# Shaping a minibinder against a glutamine amidotransferase subunit

The surface covered by this 64-residue helical minibinder is a patch of helix, strand and loop on the glutamine amidotransferase subunit of aminodeoxychorismate synthase from Desulfovibrionaceae. All structures and changes in binding described here come from computation, not experiment.

Target sequence: MKILLLDNYDSFTRNLEHLLAVSLNTRPRIVPYSAIAQEQPEPWDMIVLSPGPGRPEEYPGYERFLDSGTPVLGICLGMQIINVHFGGKVSRLAGCVHGVADRIVWQGGETDVARYHSLYAAKPAPELLVTAKNADGVPMILEHPTRPVLGFQFHPESFLTTDGGKFIEYACSYFARFA

Starting binder: MTPQEQAEIYMKKFQERAKKDPDSEDIPKLFGYNDQLQYIIVNGLPADEEIEKEFDELMKKYFN

Predicted structure:
């Protein structure tokens, strides 16, 4: 499996690299946002859009990866970029959420996920499915029903997320439906 | 005290500090560095001197 990690200047990138490497038994290639124009989506089995600062509108250039048919997983900011690409909107939370373990219902059970964000998918794109929310109705997982595009608002790579590898395994199972 | 318990204490400390300075661009970095330092410990990874230095500088700025 060949994994491309597109790094949006994130302080969690080493955690995310390690989680992907352990979960998928291969090291991702890490490319900073400033260099993504030089990358092609076709050689890769999975493209990962990292967390990062700011708003999704500050990160043009992801469209050709999201439209390529190559599997894309977006984390935190990366999910927000996916949402905006498909016509959704992102807004500021009433209060910032940093360093919080929050409970979600996922796959018929409850699990704790780490939140480190001030923005959220206030208007999920119409063609995306919201497959998990927290108790306040904040979208936590966005899935495309017909394209291999998946987003997590939370950080599976955080020590506050229970068994973060299970979300990477889920991403692989989801992407396999499009093979 | 386990490293995870220490990291959770820091998270609560940063949450309380953020209430006093809600517009800080630096306090969100403390959350990320704390998580990353804990991740290094839990997975037996090599120490990251740059993250430790930046974390220590921010801790001194906001809690000294």
């Amino acid at each position: 499996m060949k994994i491309l990690l597109l790094d949006n200047y994130d302080s969690f990138t080493r955690n995310l690299e390690h989680l992907l490497a352990v979960s998928l038994n291969t090291r991702p290639r890490i490319v900073p946002y400033s260099a993504i124009a030089q990358e092609q989506p076709e050689p890769w089995d999975m493209i990962v859009l990292s967390p990062g600062p700011g708003r999704p509108e500050e990160y043009p250039g992801y469209e050709r990866f999201l439209d390529s048919g190559t599997p894309v997983l977006g984390i935190c900011l990366g999910m927000q970029i996916i949402n905006v690409h498909f016509g959704g909107k992102v807004s500021r939370l009433a209060g910032c959420v940093h360093g919080v373990a929050d409970r979600i219902v996922w796959q018929g059970g409850e699990t704790d996920v780490a939140r480190y964000h001030s923005l959220y998918a206030a208007k999920p794109a119409p063609e995306l499915l919201v497959t998990a929310k927290n108790a306040d109705g904040v979208p936590m997982i966005l899935e495309h029903p017909t394209r291999p595009v998946l987003g997590f608002q939370f950080h599976p790579e955080s020590f506050l997320t229970t068994d973060g590898g299970k979300f990477i395994e889920y991403a692989c199972s989801y992407f396999a439906r499009f093979a | 005290m386990t490293p995870q318990e220490q990291a959770e204490i820091y998270m609560k400390k940063f949450q309380e500090r953020a209430k006093k300075d809600p517009d800080s661009e630096d306090i969100p970095k403390l959350f990320g560095y704390n998580d990353q330092l804990q991740y290094i410990i839990v997975n037996g990874l090599p120490a990251d001197e740059e993250i430790e230095k930046e974390f220590d500088e921010l801790m001194k700025k906001y809690f000294n």

The binder's first helix lies against target Phe159 and the strand carrying target His98 and Gly99. Its second helix sets Asp35 among target Phe12, Tyr116, Ser158 and Phe159, and Tyr39 against target His18. Below, residues belong to the binder unless labelled as the target's. Each candidate is made from, and compared with, the running best.

## Ala7Trp

Ala7Trp gives a poorer predicted binder. Alanine's methyl group, on the first helix, rests against target Phe159, whereas the tryptophan candidate cannot be placed reliably. The indole is probably too large for this spot.

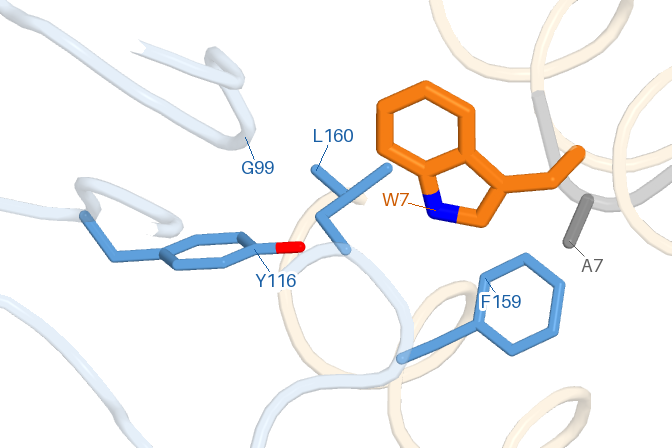
Ala7Trp near target Tyr116 and Phe159, with the old side chain gray, the new one orange and target residues blue. Here and below, any dashes link polar atoms that lie close in one sampled model; a bond that most other predictions lack is treated as absent in the text.

## Gly32Ser

With Gly32Ser, the candidate is a better predicted binder and becomes the running best. Glycine, in the second helix, only grazes target Ser11 and Phe12; serine hydrogen-bonds to the former and touches the latter, apparently filling a small polar gap. Asp48 also gains a salt bridge to target Arg14.

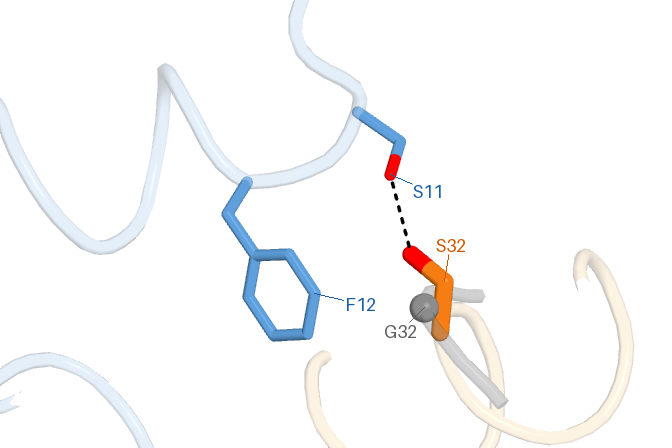
Gly32Ser beside target Ser11 and Phe12.

## Asp48Glu

The loop mutation Asp48Glu makes a poorer predicted binder. The salt bridge to target Arg14 survives, but Met11 loses target Phe159, and Gln15 and Phe31 lose target Gly99. The longer side chain may preserve its charge pair by shifting the binder.

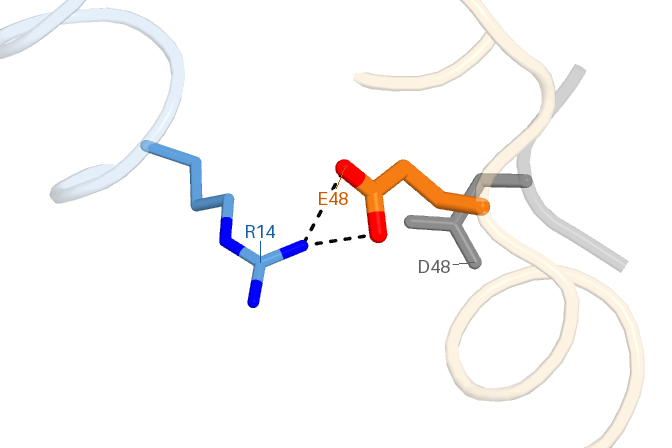
Asp48Glu beside target Arg14.

## Phe14Ile and Ala18Phe

Together, Phe14Ile and Ala18Phe yield a better predicted binder, and both are kept. Neither first-helix position touches the target consistently, before or after. The Pro46 backbone gains a hydrogen bond to target Arg14 while Tyr39 loses target Glu157, so the contacts offer no clear explanation.

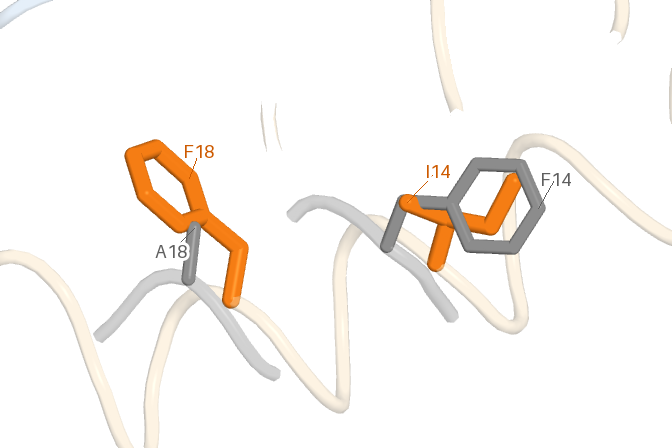
Phe14Ile and Ala18Phe, with no target residue close enough to draw.

## Glu8Pro, Phe31Gln and Asp35Pro

This candidate is a far poorer predicted binder, with no dependable placement. It gives up Phe31's ring against target His98, Gly99 and Tyr116, and Asp35's hydrogen bonds to target Tyr116 and Ser158. Both prolines also fall in helices, which they may distort.

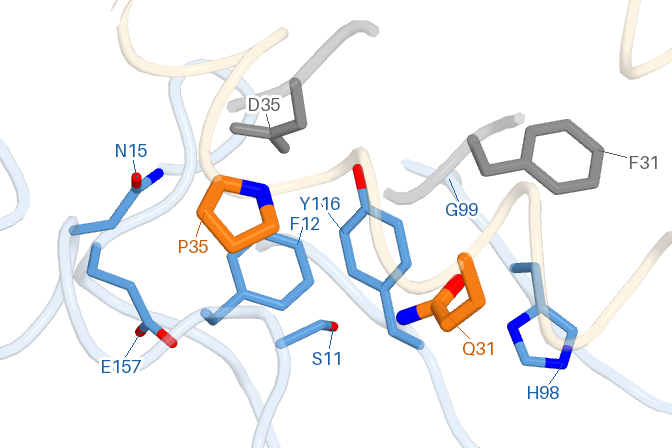
Asp35Pro and Phe31Gln, laid onto the earlier design's pose, near target Phe12, His98 and Tyr116.

## Glu8Val, Gln38Arg and Leu45Ala

A poorer predicted binder results from these mutations. Arg38 still meets target Phe159 and Ala45 still meets target His18, but Val8 lacks glutamate's glancing contact with target Phe159. Met11 and Gln15 both lose target Gly99, suggesting a less snug first helix.

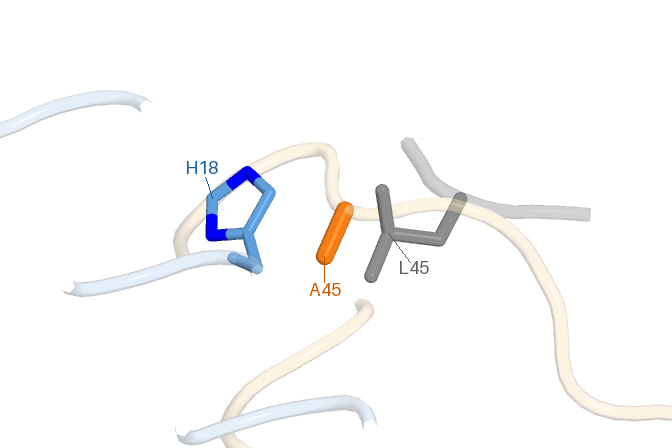
Leu45Ala beside target His18.

## Ile40Gln

Ile40Gln produces a poorer predicted binder. Isoleucine, on the second helix, brushes target Arg14; glutamine hydrogen-bonds to target Asn15. Meanwhile Met11 loses target Gly99 and Phe159, and Gln15 loses its bond to target Gly99, which may outweigh the new polar contact.

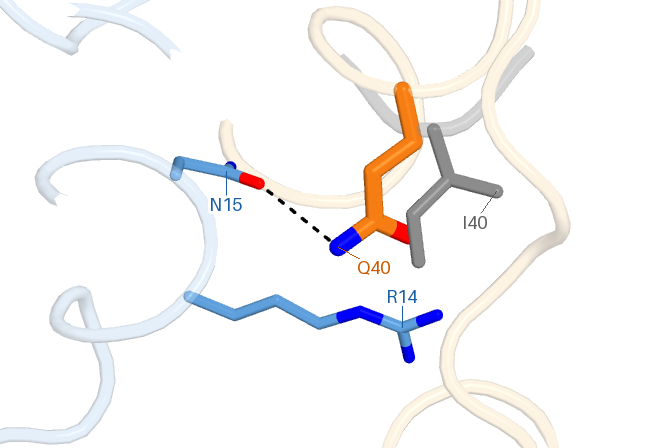
Ile40Gln beside target Arg14 and Asn15.

## Met11Leu, Pro28His and Phe31Leu

These mutations make a better predicted binder and are carried forward. Leu11 keeps target Gly99 and trades target Phe159 for Leu160, a natural hydrophobic partner. His28, like proline, touches target His98, which is also the one contact Leu31 retains. Phe18 now reaches target Cys96 and His98. The fit along this strand plausibly improves, though no single mutation can be credited.

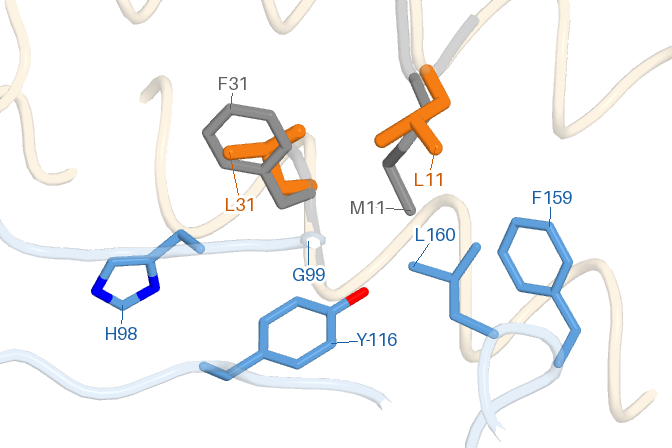
Met11Leu and Phe31Leu near target His98, Gly99, Tyr116, Phe159 and Leu160.

## Tyr39His, Asn43Gln and Leu45Thr

The result is a far poorer predicted binder. Tyr39 spans target Asn15, His18 and Glu157, hydrogen-bonding to target His18 and the backbone of target Leu19. The shorter histidine merely touches target His18, from which Gln43 largely withdraws and Thr45 parts entirely. Uncovering this target helix is the likely cost.

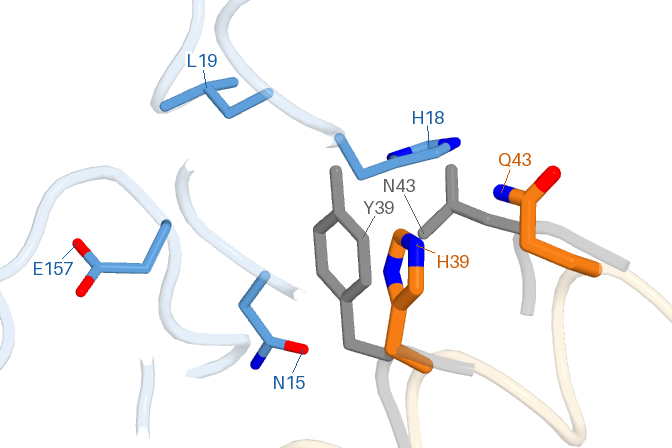
Tyr39His and Asn43Gln near target Asn15, His18, Leu19 and Glu157.

## Asp35Phe and Asp48Tyr

Asp35Phe with Asp48Tyr is a far poorer predicted binder, and its position on the target is uncertain. Phenylalanine cannot reproduce Asp35's hydrogen bonds to target Tyr116, Ser158 and the Phe159 backbone, nor can tyrosine form a salt bridge with target Arg14.

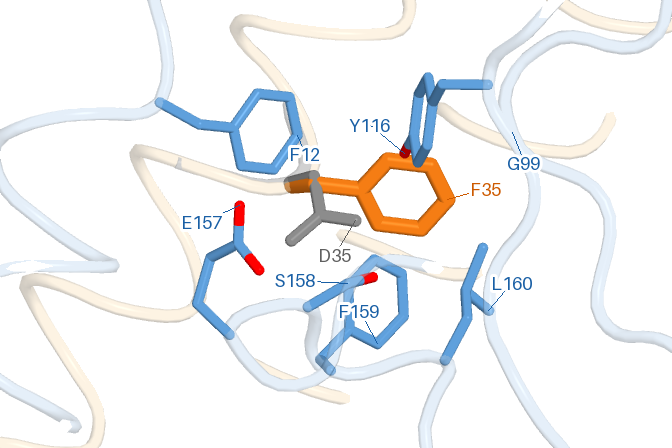
Asp35Phe, laid onto the earlier design's pose, near target Phe12, Tyr116, Ser158 and Phe159.

## Ala7Trp, Gln15Phe and Asn43Tyr

This combination is a far poorer predicted binder, for which no trustworthy complex emerges. Tryptophan again replaces the small group facing target Phe159, and tyrosine enlarges the one facing target His18. Phenylalanine lacks the amide with which Gln15 bonds to the backbone of target His98 and Gly99.

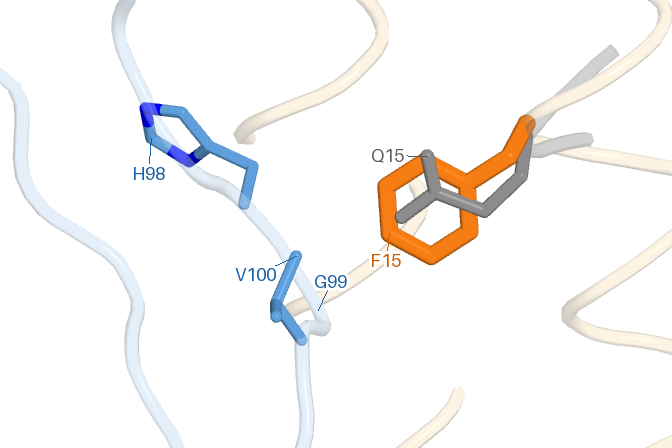
Gln15Phe, laid onto the earlier design's pose, near target His98, Gly99 and Val100.

## Asp35Asn and Gln36Ser

Asp35Asn and Gln36Ser give a far poorer predicted binder. Asn35 still hydrogen-bonds to target Ser158 and nearby backbone, but loses its charge and target Tyr116. Ser36 bonds to target Asn15 yet gives up glutamine's hold on target Ser11 and Phe12. Either loss could be responsible.

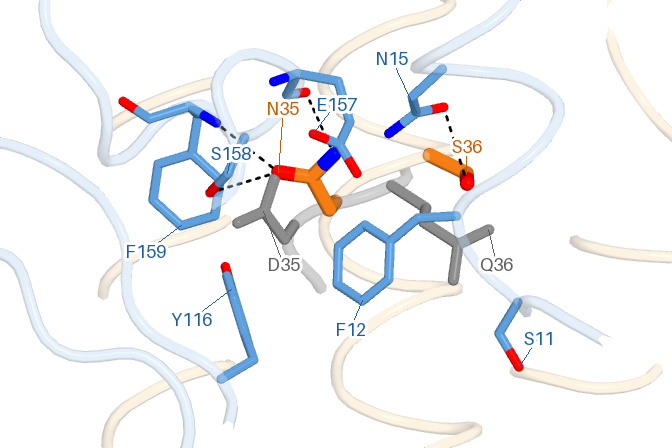
Asp35Asn and Gln36Ser among target Ser11, Phe12, Asn15, Tyr116 and Ser158.

## Ala7Gln, Glu8Arg, Gln15Arg and Ile40Met

Here the candidate is a poorer predicted binder. Gln7 and Arg8 leave target Phe159, and Arg15 bonds to the backbone of target Gly99 but no longer His98. Met40 only skims target Asn15. Leu11 also loses its contacts, pointing to a loosened first helix.

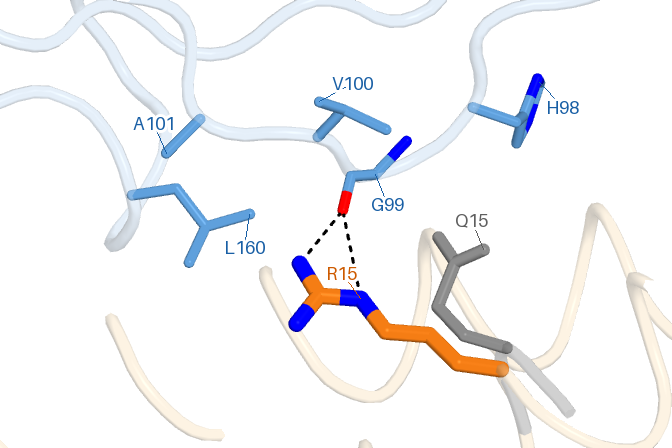
Gln15Arg near target His98, Gly99 and Val100.

## Gln15Asp and Tyr39His

A far poorer predicted binder comes from this pair, without a credible binding position. Aspartate is shorter than Gln15 and cannot donate hydrogen bonds to the target strand's backbone. Histidine probably again falls short of tyrosine's reach across the target helix.

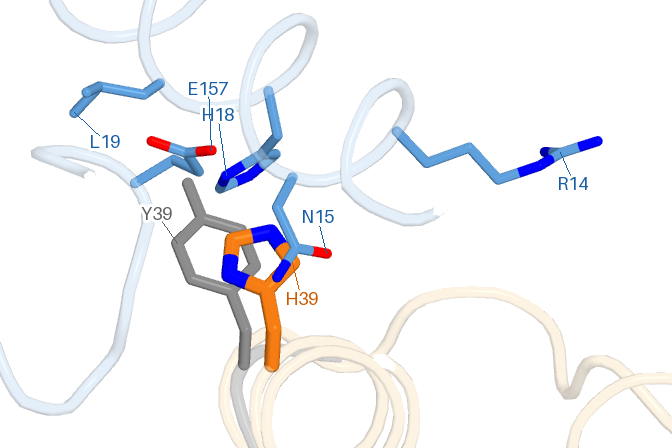
Tyr39His near target Asn15, His18, Leu19 and Glu157.

## Pro22Gly

Pro22Gly makes a poorer predicted binder. This loop position scarcely meets the target, brushing its Cys96 before and its His98 after. However, Phe18 and His28 both lose target His98, so proline's rigidity may help position the flanking helices.

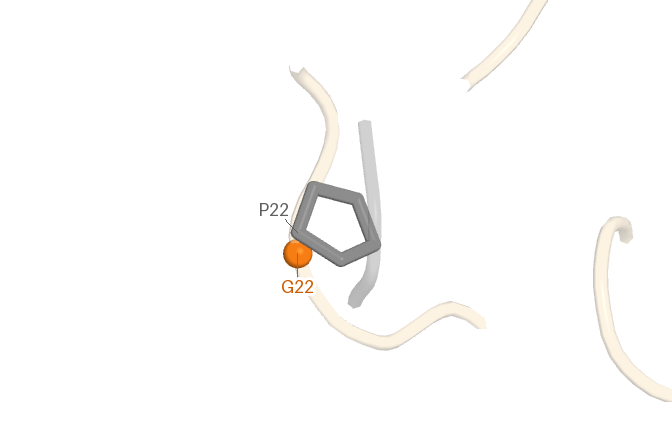
Pro22Gly, with the old binder laid onto the new pose and no target residue close enough to draw.

## Phe18Lys and Ile40Ser

With Phe18Lys and Ile40Ser, the design is a poorer predicted binder. Lysine swaps the ring's contact with target Cys96 and His98 for a hydrogen bond to the target Cys96 backbone. Ser40 has no lasting contact, and Leu11 loses target Gly99 and Leu160. One exposed hydrogen bond seems insufficient compensation.

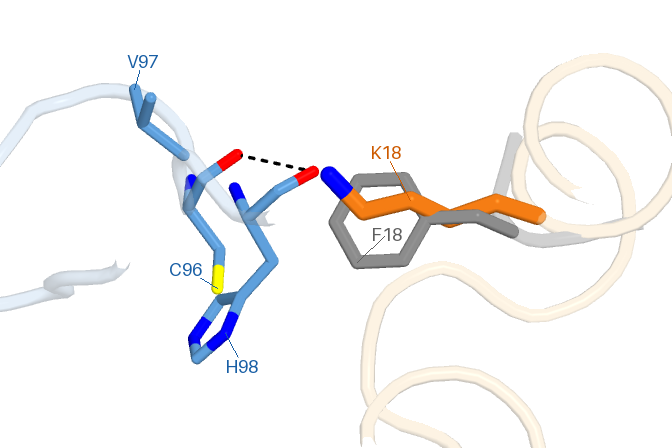
Phe18Lys near target Cys96, Val97 and His98.

## Leu11Phe, Phe18Ile and Pro46Thr

These mutations leave a far poorer predicted binder. Phe11 keeps target Leu160 but loses target Gly99, Ile18 fails to reach target Cys96 and His98, and Thr46 lacks the backbone bond to target Arg14. Despite the hydrophobic replacements on the first helix, shape appears to matter.

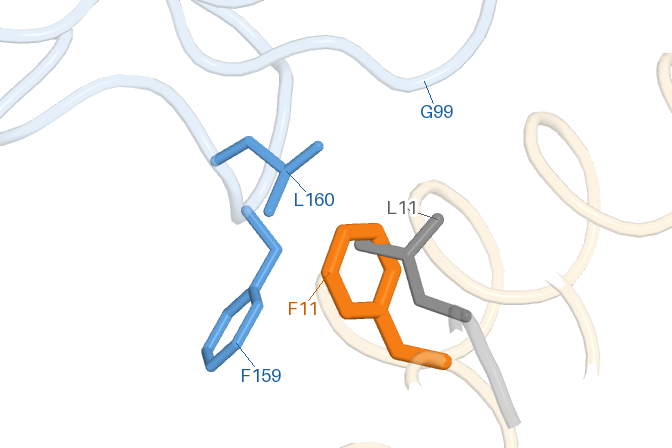
Leu11Phe near target Gly99, Phe159 and Leu160.

## Gln38Ala, Ile40Gln, Val42Leu and Glu52Lys

This candidate is a better predicted binder and becomes the running best. Ala38 maintains contact with target Phe159, which Leu42 now brushes, and Gln40 hydrogen-bonds to target Asn15. Lys52, on the third helix, stays clear of the target, like the glutamate before it. Ile40Gln alone was unfavorable earlier, so its effect may depend on context, or the other mutations may supply the gain.

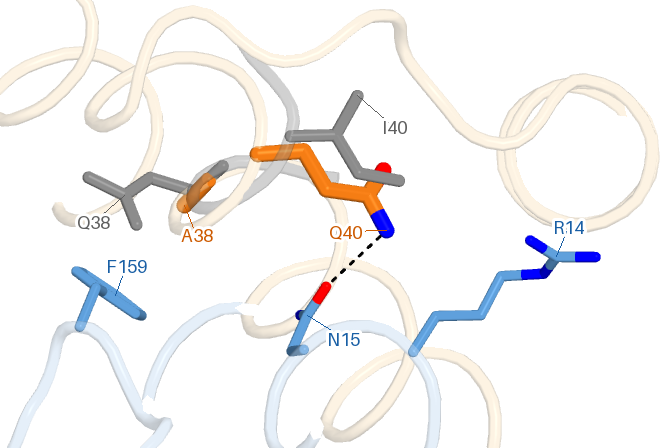
Ile40Gln and Gln38Ala near target Arg14, Asn15 and Phe159.

## What the target asks of a binder

The best design overall is this last candidate, a far better predicted binder than the start, with a confidently modelled interface. It carries Met11Leu, Phe14Ile, Ala18Phe, Pro28His, Phe31Leu, Gly32Ser, Gln38Ala, Ile40Gln, Val42Leu and Glu52Lys.

Final binder: MTPQEQAEIYLKKIQERFKKDPDSEDIHKLLSYNDQLAYQILNGLPADEEIKKEFDELMKKYFN

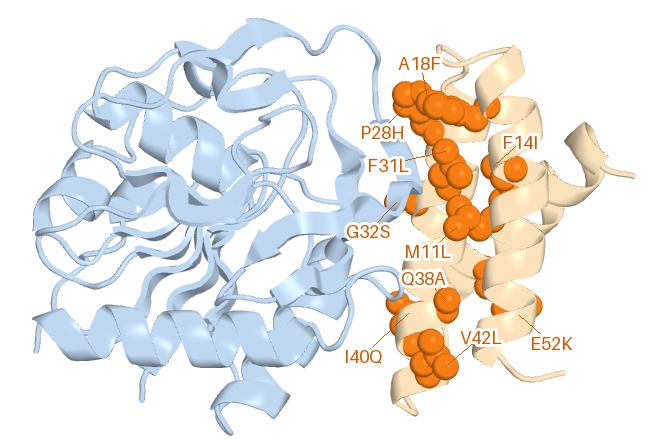
The final complex, with the target pale blue, the binder pale orange and side chains that differ from the start as orange spheres.

The predictions favor a polar core on the second helix: Asp35 bonding to target Tyr116 and Ser158, Ser32 and Gln36 engaging target Ser11, and Tyr39 spanning target His18 and its neighbors. Every candidate replacing Asp35 or Tyr39 fares far worse, although each carries other mutations too.

Around that core, they favor small Ala7 against target Phe159, aliphatic Leu11 against target Leu160, and Gln15's amide on the target strand's backbone. Phe18, His28 and Leu31 surround target His98, while the short acid Asp48 pairs with target Arg14.

They disfavor bulk at position 7, glycine in place of Pro22, a longer acid at 48, and new hydrogen bonds that come at the expense of the first helix's fit.